Designing a minibinder against the Bacillales pathogenicity locus protein

Target, the pathogenicity locus protein from Bacillales (possibly one domain of it): MEEISKGGESCLGTTTKLPLTNEEKSLLRKAKVKINDLNHFNTEDIARMLNTTFFKANTLKGLAEFQTVPSIGYQLAEKLVFKLDIYSLSEIKDRTAADLFDQLEKQLGVWTDSCVEDQIRCVINYANNPGSTKQWFDFTEERKGYRKLYGFPEDRPVKAWYE

Starting binder: MTRYEAIKLKIKQFLEQEPGAGDKALYYFVSSLVDDYGLTEEQLKKAWKELGRSIKSYQFKRFLKALREVLAAQ

This is the structural model for those sequences.
Amino acid sequence: MEEISKGGESCLGTTTKLPLTNEEKSLLRKAKVKINDLNHFNTEDIARMLNTTFFKANTLKGLAEFQTVPSIGYQLAEKLVFKLDIYSLSEIKDRTAADLFDQLEKQLGVWTDSCVEDQIRCVINYANNPGSTKQWFDFTEERKGYRKLYGFPEDRPVKAWYE
Amino acid sequence: MTRYEAIKLKIKQFLEQEPGAGDKALYYFVSSLVDDYGLTEEQLKKAWKELGRSIKSYQFKRFLKALREVLAAQ
């Protein structure tokens, strides 16, 4: 199930979560692999371990990898993977948080919490500075400065996620 | 849902998902509710009571202090 909230997401999420079937959870237990460690395996090994497709294994790997970033949980990870088609820290490291946030809102057709942009900044910073302990709220002032100077696209959705 | 109901939902989610959040995390969470939704003290108190929580609790006092700091910084 890939239900993605359009804007009801929490800005805080530290528990790693993966969309695993009951069988996949059992296989993970048999392999003695923690959910938090799944991203350390290559995609082929994950697919074999969980008896699933390479596509789903790559999805799971990306979701797990993003959740290793301090203060980043499943809600942001699923937006990066399922909405923005980004599957790794390597893939996001040269992207611009404001552009990705604007792309996300456009795809959703609604505006949503500004802290989602802070979370994206946090992920990009971690991708470029492995071992960083910064959390999403360490980027709030930077995001505010950027938006004060450059604003939002003229076609930004006017409908709120809660409407 | 209404903007107020969205605020209440965000507070509920925060309390459920981050019961041990530090003061900085709380400050920026509350700041986001002010910036994005126009959170007021009246709304905070109303939402807290509707969630079945005491406004005399330590956690409510932390939220109220953060909100006052955010509003004072505006």

All structures and binding effects here are computed, not measured, and may be mistaken.

1. Is binding preserved, improved or reduced by changing the binder's leucine 9 to alanine and aspartate 36 to asparagine? Prediction: Greatly reduced, so the starting design stays. Leu9 rests against target Trp161, while Asp36 hydrogen-bonds to the backbone and side chain of target Ser114. The variant has no reliable bound arrangement, and the effects of the two substitutions cannot be separated.

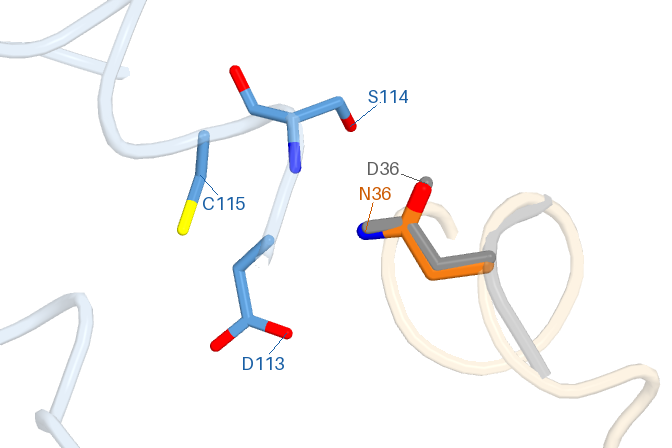
Aspartate 36 (old side chain, gray) to asparagine (new, orange), overlaid on the earlier pose, with target Asp113, Ser114 and Cys115 in blue. The close-ups each come from a single predicted structure, whose polar contacts are dashed; the description keeps to bonds found in a majority of the models.

2. Binder tyrosine 28 to arginine: good idea or bad idea for binding? Prediction: Bad idea; binding drops sharply. Tyr28, on helix 2, lies against target Trp136, Phe137 and Thr140. Arginine keeps these neighbors and adds a salt bridge to target Glu141, but the binder shifts. A flexible, charged chain seems a poor replacement for a ring on this aromatic patch.

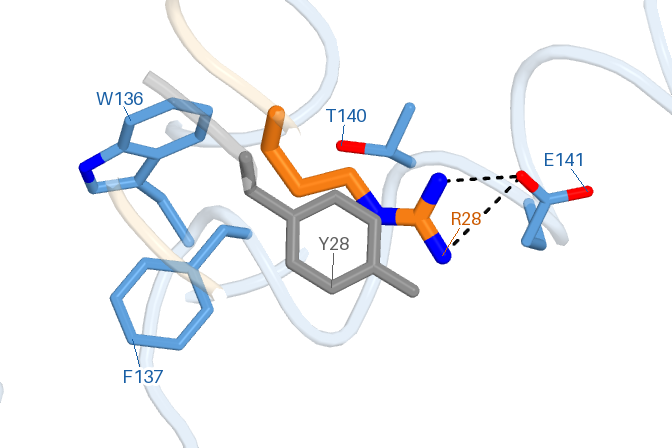
Tyrosine 28 to arginine, with target Trp136, Phe137, Thr140 and Glu141.

3. Could changing its leucine 9 to methionine give the binder a tighter hold? Prediction: No, the hold stays similar, and leucine remains. Both side chains reach from helix 1 to target Trp161, apparently offering comparable hydrophobic contact.

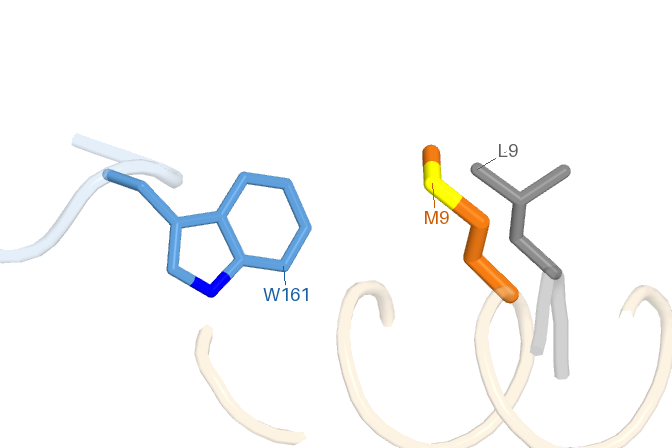
Leucine 9 to methionine, with target Trp161.

4. Changing binder alanine 6 to isoleucine and aspartate 36 to asparagine beats the best design so far: agree or disagree? Prediction: Disagree; it binds far worse, with no dependable placement on the target. Ala6, on helix 1, nestles against target Trp161 and Tyr162, where a branched side chain may not fit. However, Asn36 also appears in variant 1 and could account for both losses.

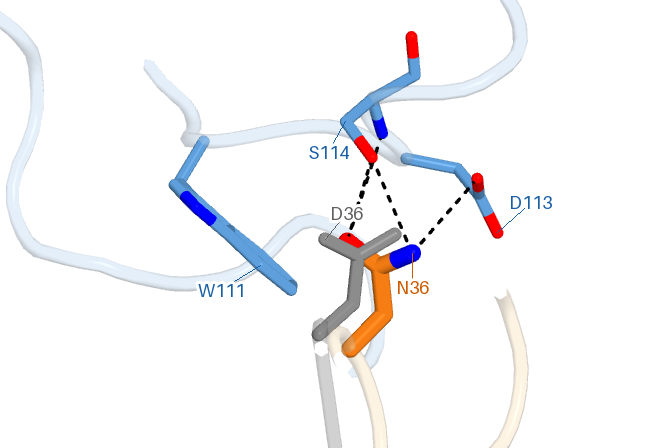
Aspartate 36 to asparagine, with target Trp111, Asp113 and Ser114.

5. Does changing binder tyrosine 28 to phenylalanine preserve, improve or reduce binding? Prediction: Binding is reduced. The ring still meets target Trp136, Phe137 and Thr140, but the binder sits differently. Only the hydroxyl is removed, which suggests that it helps position the ring, although these contacts do not show how.

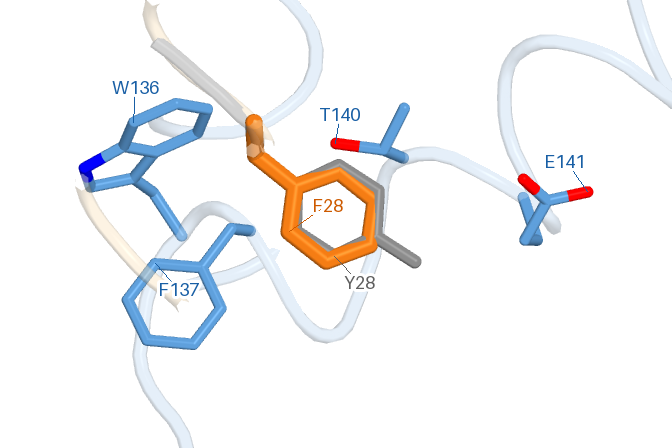
Tyrosine 28 to phenylalanine, with target Trp136, Phe137, Thr140 and Glu141.

6. Is binder tyrosine 37 to phenylalanine a good or bad idea? Prediction: A bad idea; affinity falls. Tyr37, on helix 2, sits among target Trp111, Asp113, Trp161 and Tyr162, hydrogen-bonding to Asp113 and Trp161. Phenylalanine loses those bonds and touches only Trp161 and Tyr162. The hydroxyl probably anchors the ring at this site.

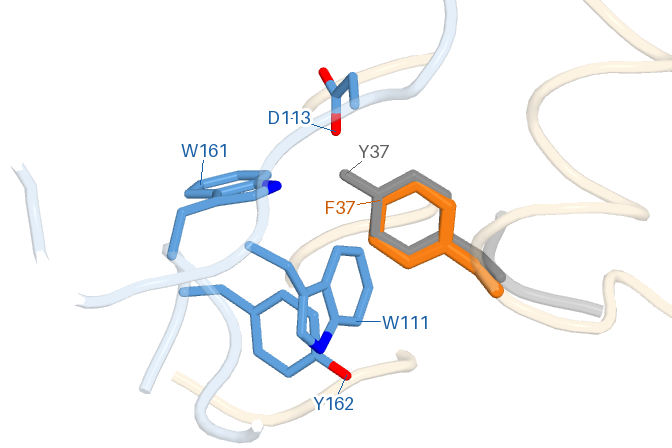
Tyrosine 37 to phenylalanine, with target Trp111, Asp113, Trp161 and Tyr162.

7. Could the binder grip more tightly after changing its leucine 9 to tyrosine and phenylalanine 14 to glutamine? Prediction: Yes, a tighter grip, and both substitutions carry forward. Tyr9 keeps the contact with target Trp161, while position 14, also on helix 1, has no lasting target contact before or after. An aromatic partner may suit the tryptophan, but neither substitution can be credited alone.

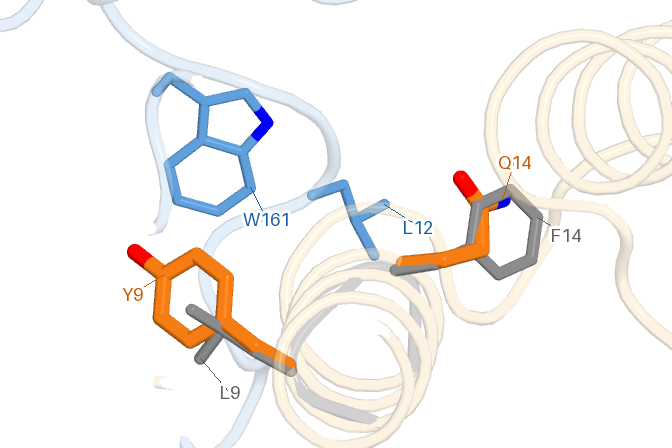
Leucine 9 to tyrosine and phenylalanine 14 to glutamine, with target Leu12 and Trp161.

8. Changing binder alanine 6 to leucine and aspartate 36 to methionine improves on the best design so far: agree or disagree? Prediction: Disagree; binding is much weaker, and no convincing complex emerges. Leucine may crowd target Trp161 and Tyr162, and methionine cannot reproduce aspartate's hydrogen bonds to target Ser114. Either could be responsible.

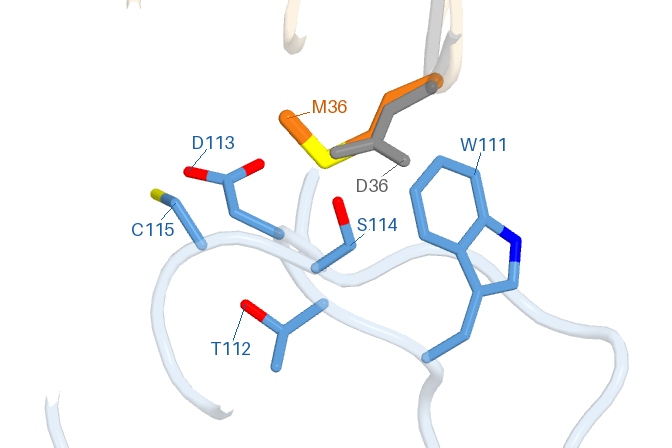
Aspartate 36 to methionine, overlaid on the earlier pose, with target Trp111, Thr112, Asp113, Ser114 and Cys115.

9. Is binding preserved, improved or reduced on changing binder glutamate 18 to alanine? Prediction: Improved, and the substitution is kept. Glu18, in a loop, has no stable target partner, whereas alanine touches target Leu12. Binder Phe29 also reaches Leu12, Tyr9 meets target Gly8, and Lys10 hydrogen-bonds to the backbone of target Gly7, though binder Tyr37 loses its packing against target Trp161. A small nonpolar group plausibly lets this stretch of the target settle closer.

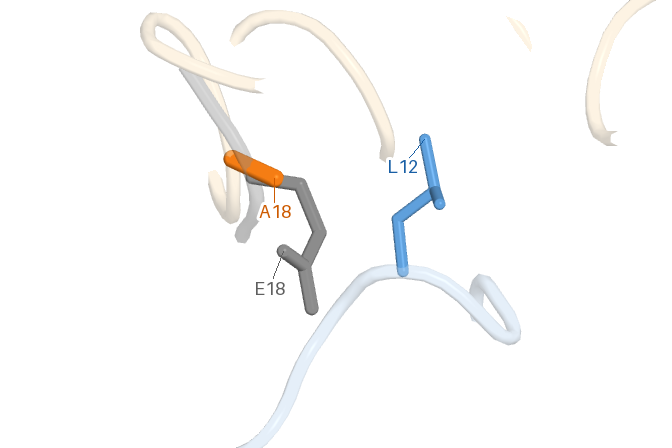
Glutamate 18 to alanine, with target Leu12.

10. Binder arginine 3 to tyrosine: good idea or bad? Prediction: Bad; binding falls steeply. Arg3, on helix 1, lies along target Tyr162 and hydrogen-bonds to it. Tyrosine touches target Trp111 as well as Tyr162, but lacks that bond. Binder Met1 also loses its backbone hydrogen bond to Tyr162, and Ala6 parts from target Trp161, suggesting that the ring unseats this end of the helix.

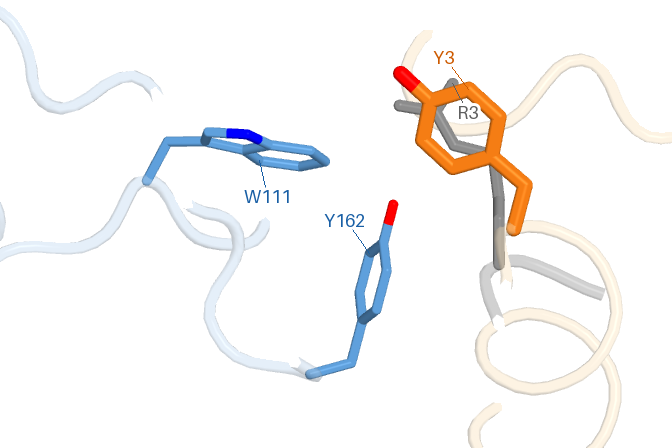
Arginine 3 to tyrosine, with target Trp111 and Tyr162.

11. Could changing binder serine 31 to methionine tighten the hold? Prediction: Yes, it tightens, and Met31 joins the best design so far. Serine, on helix 2, only grazes target Lys144; methionine lies against it, probably along the lysine's hydrocarbon stem. Binder Tyr9 gains a hydrogen bond to target Glu9, and Gln13 meets target Leu12. In exchange, binder Ala18 leaves Leu12, and Lys10 loses its bonds to the target backbone at Gly7 and Glu9.

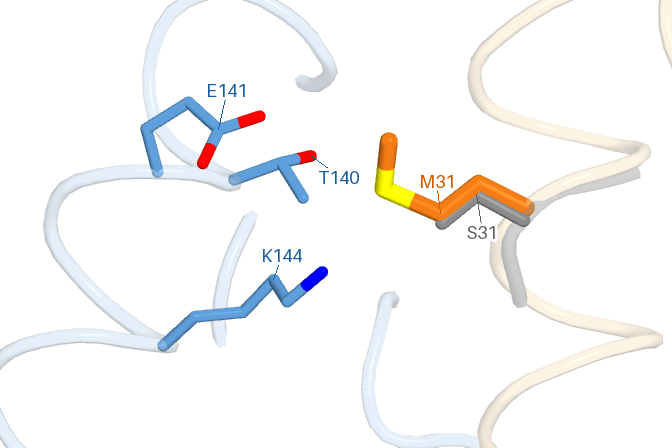
Serine 31 to methionine, with target Thr140, Glu141 and Lys144.

12. Binder aspartate 36 to methionine, on its own, strengthens binding: agree or disagree? Prediction: Disagree; it binds far worse. Methionine contacts target Trp111, Asp113 and Ser114 and removes a negative charge near Asp113. But the hydrogen bonds to Ser114 disappear, and binder Tyr9 and Gln13 lose target Glu9. Aspartate's bonds appear to outweigh any repulsion it causes.

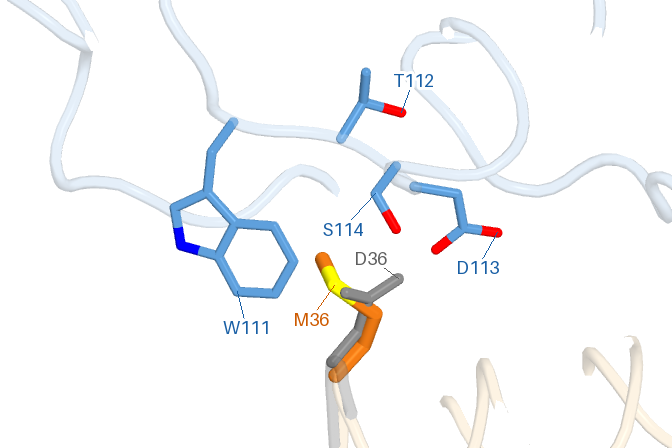
Aspartate 36 to methionine, with target Trp111, Thr112, Asp113 and Ser114.

13. Is binding preserved, improved or reduced by changing binder tyrosine 9 to glutamate and glutamate 16 to glutamine? Prediction: Reduced. Binder position 9 loses its contacts with target Glu9 and Trp161, and the binder shifts; position 16 has no consistent contact in either form. Replacing a ring with an acid near a target glutamate is the likelier cause, though it is not tested alone.

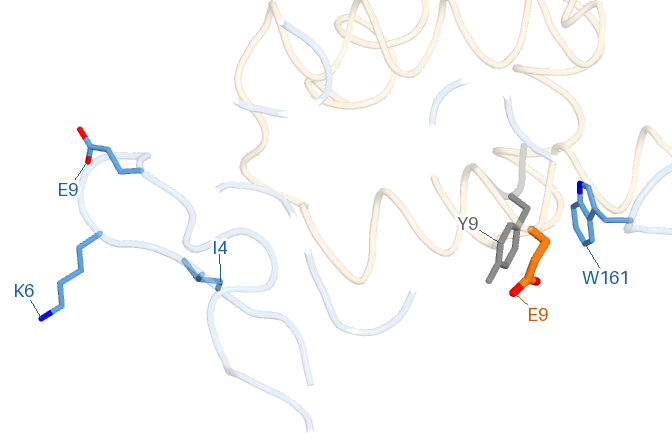
Binder tyrosine 9 to glutamate, with target Ile4, Lys6, Glu9 and Trp161.

14. Binder alanine 6 to glutamate with phenylalanine 29 to leucine: good idea or bad? Prediction: Bad; affinity drops greatly, and the binder's placement becomes uncertain. Glutamate brings bulk and charge to where alanine meets target Trp161 and Tyr162. Phe29 only brushes target Leu12 and Trp136, but might support the binder's fold, so both substitutions could contribute.

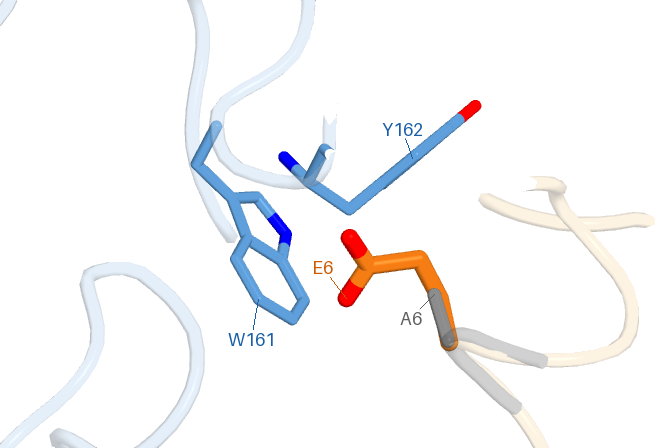
Alanine 6 to glutamate, overlaid on the earlier pose, with target Trp161 and Tyr162.

15. Could binder methionine 31 to glycine give a tighter hold? Prediction: No, a looser one. The contact with target Lys144 vanishes, and binder Tyr9 and Gln13 separate from target Glu9. As in variant 11, side-chain reach seems useful here; glycine may also destabilize the helix.

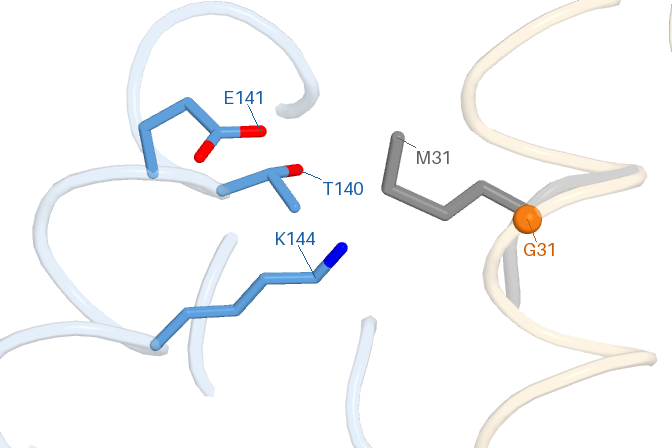
Methionine 31 to glycine, with target Thr140, Glu141 and Lys144.

16. Changing binder glutamine 17 to glycine outdoes the best design so far: agree or disagree? Prediction: Disagree; it binds worse. Gln17, on helix 1, leans on target Leu12, which glycine scarcely reaches, and binder Tyr9 loses its packing against target Glu9. Although polar at its tip, glutamine probably helps cover the leucine with its carbon chain.

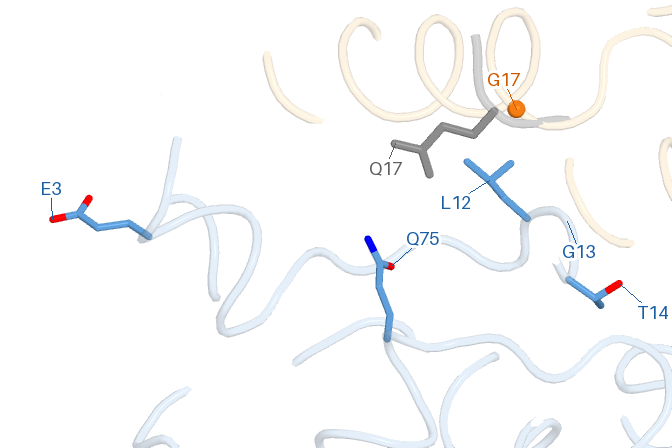
Glutamine 17 to glycine, with target Glu3, Leu12, Gly13, Thr14 and Gln75.

17. Does binder alanine 6 to lysine preserve, improve or reduce binding? Prediction: It reduces binding greatly. Lysine still touches target Trp161, but the binder moves, and its positions 1, 3 and 6 all stop resting against target Tyr162. This single substitution suggests there is little room here, consistent with the paired variants carrying isoleucine, leucine or glutamate.

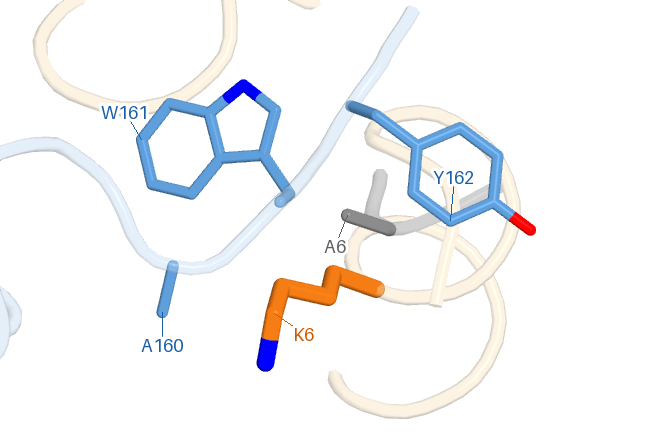
Alanine 6 to lysine, with target Ala160, Trp161 and Tyr162.

18. Is changing binder lysine 10 to glutamine and tyrosine 28 to leucine a good or bad idea? Prediction: A bad idea; binding is far weaker, with no trustworthy bound structure. Glutamine cannot form Lys10's salt bridge to target Asp113. Leucine lacks both the ring that meets target Trp136 and Phe137 and the hydroxyl that now bonds to target Glu141. The loss cannot be assigned to either alone.

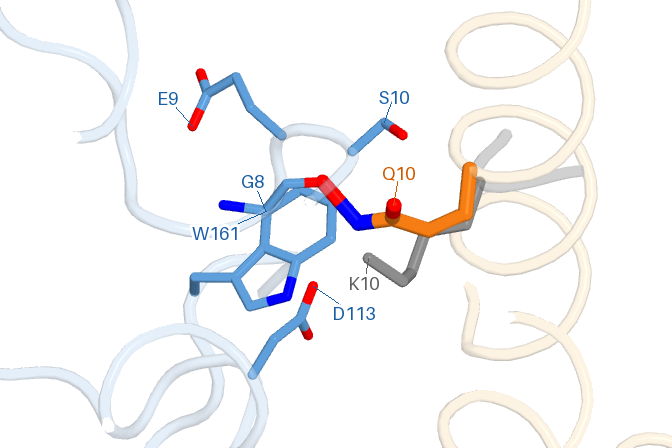
Lysine 10 to glutamine, with target Gly8, Glu9, Ser10, Asp113 and Trp161.

The best design overall carries leucine 9 to tyrosine, phenylalanine 14 to glutamine, glutamate 18 to alanine and serine 31 to methionine. It is predicted to bind far better than the start, with a confidently modelled interface.

Final binder: MTRYEAIKYKIKQQLEQAPGAGDKALYYFVMSLVDDYGLTEEQLKKAWKELGRSIKSYQFKRFLKALREVLAAQ

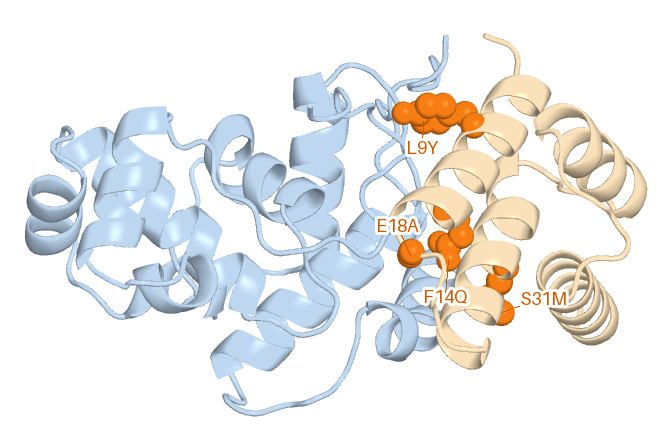
The final complex, with the target pale blue, the binder pale orange and the substituted side chains as orange spheres.

On helix 1, the predictions favor a small Ala6 against target Trp161 and Tyr162, with Arg3 and the nearby Met1 also meeting Tyr162. Position 9 suits a large, uncharged side chain beside Trp161; tyrosine, introduced together with Gln14, also bonds to target Glu9. Binder Lys10 pairs with target Asp113, though it is never changed alone. Gln13 and Gln17 cover target Leu12, and alanine is preferred to glutamate at loop position 18.

On helix 2, they favor tyrosine at 28, against target Trp136 and Phe137, and at 37, hydrogen-bonding to target Asp113 and Trp161. Position 36 calls for aspartate to bond with target Ser114, and position 31 for a long nonpolar chain against target Lys144. Binder Lys24 and Asp35 form salt bridges with target Asp138 and Lys144, respectively, but their importance is untested. The predictions argue against enlarging Ala6, putting tyrosine at 3, replacing Asp36, removing the hydroxyl at 28 or 37, and trimming 17 or 31 to glycine.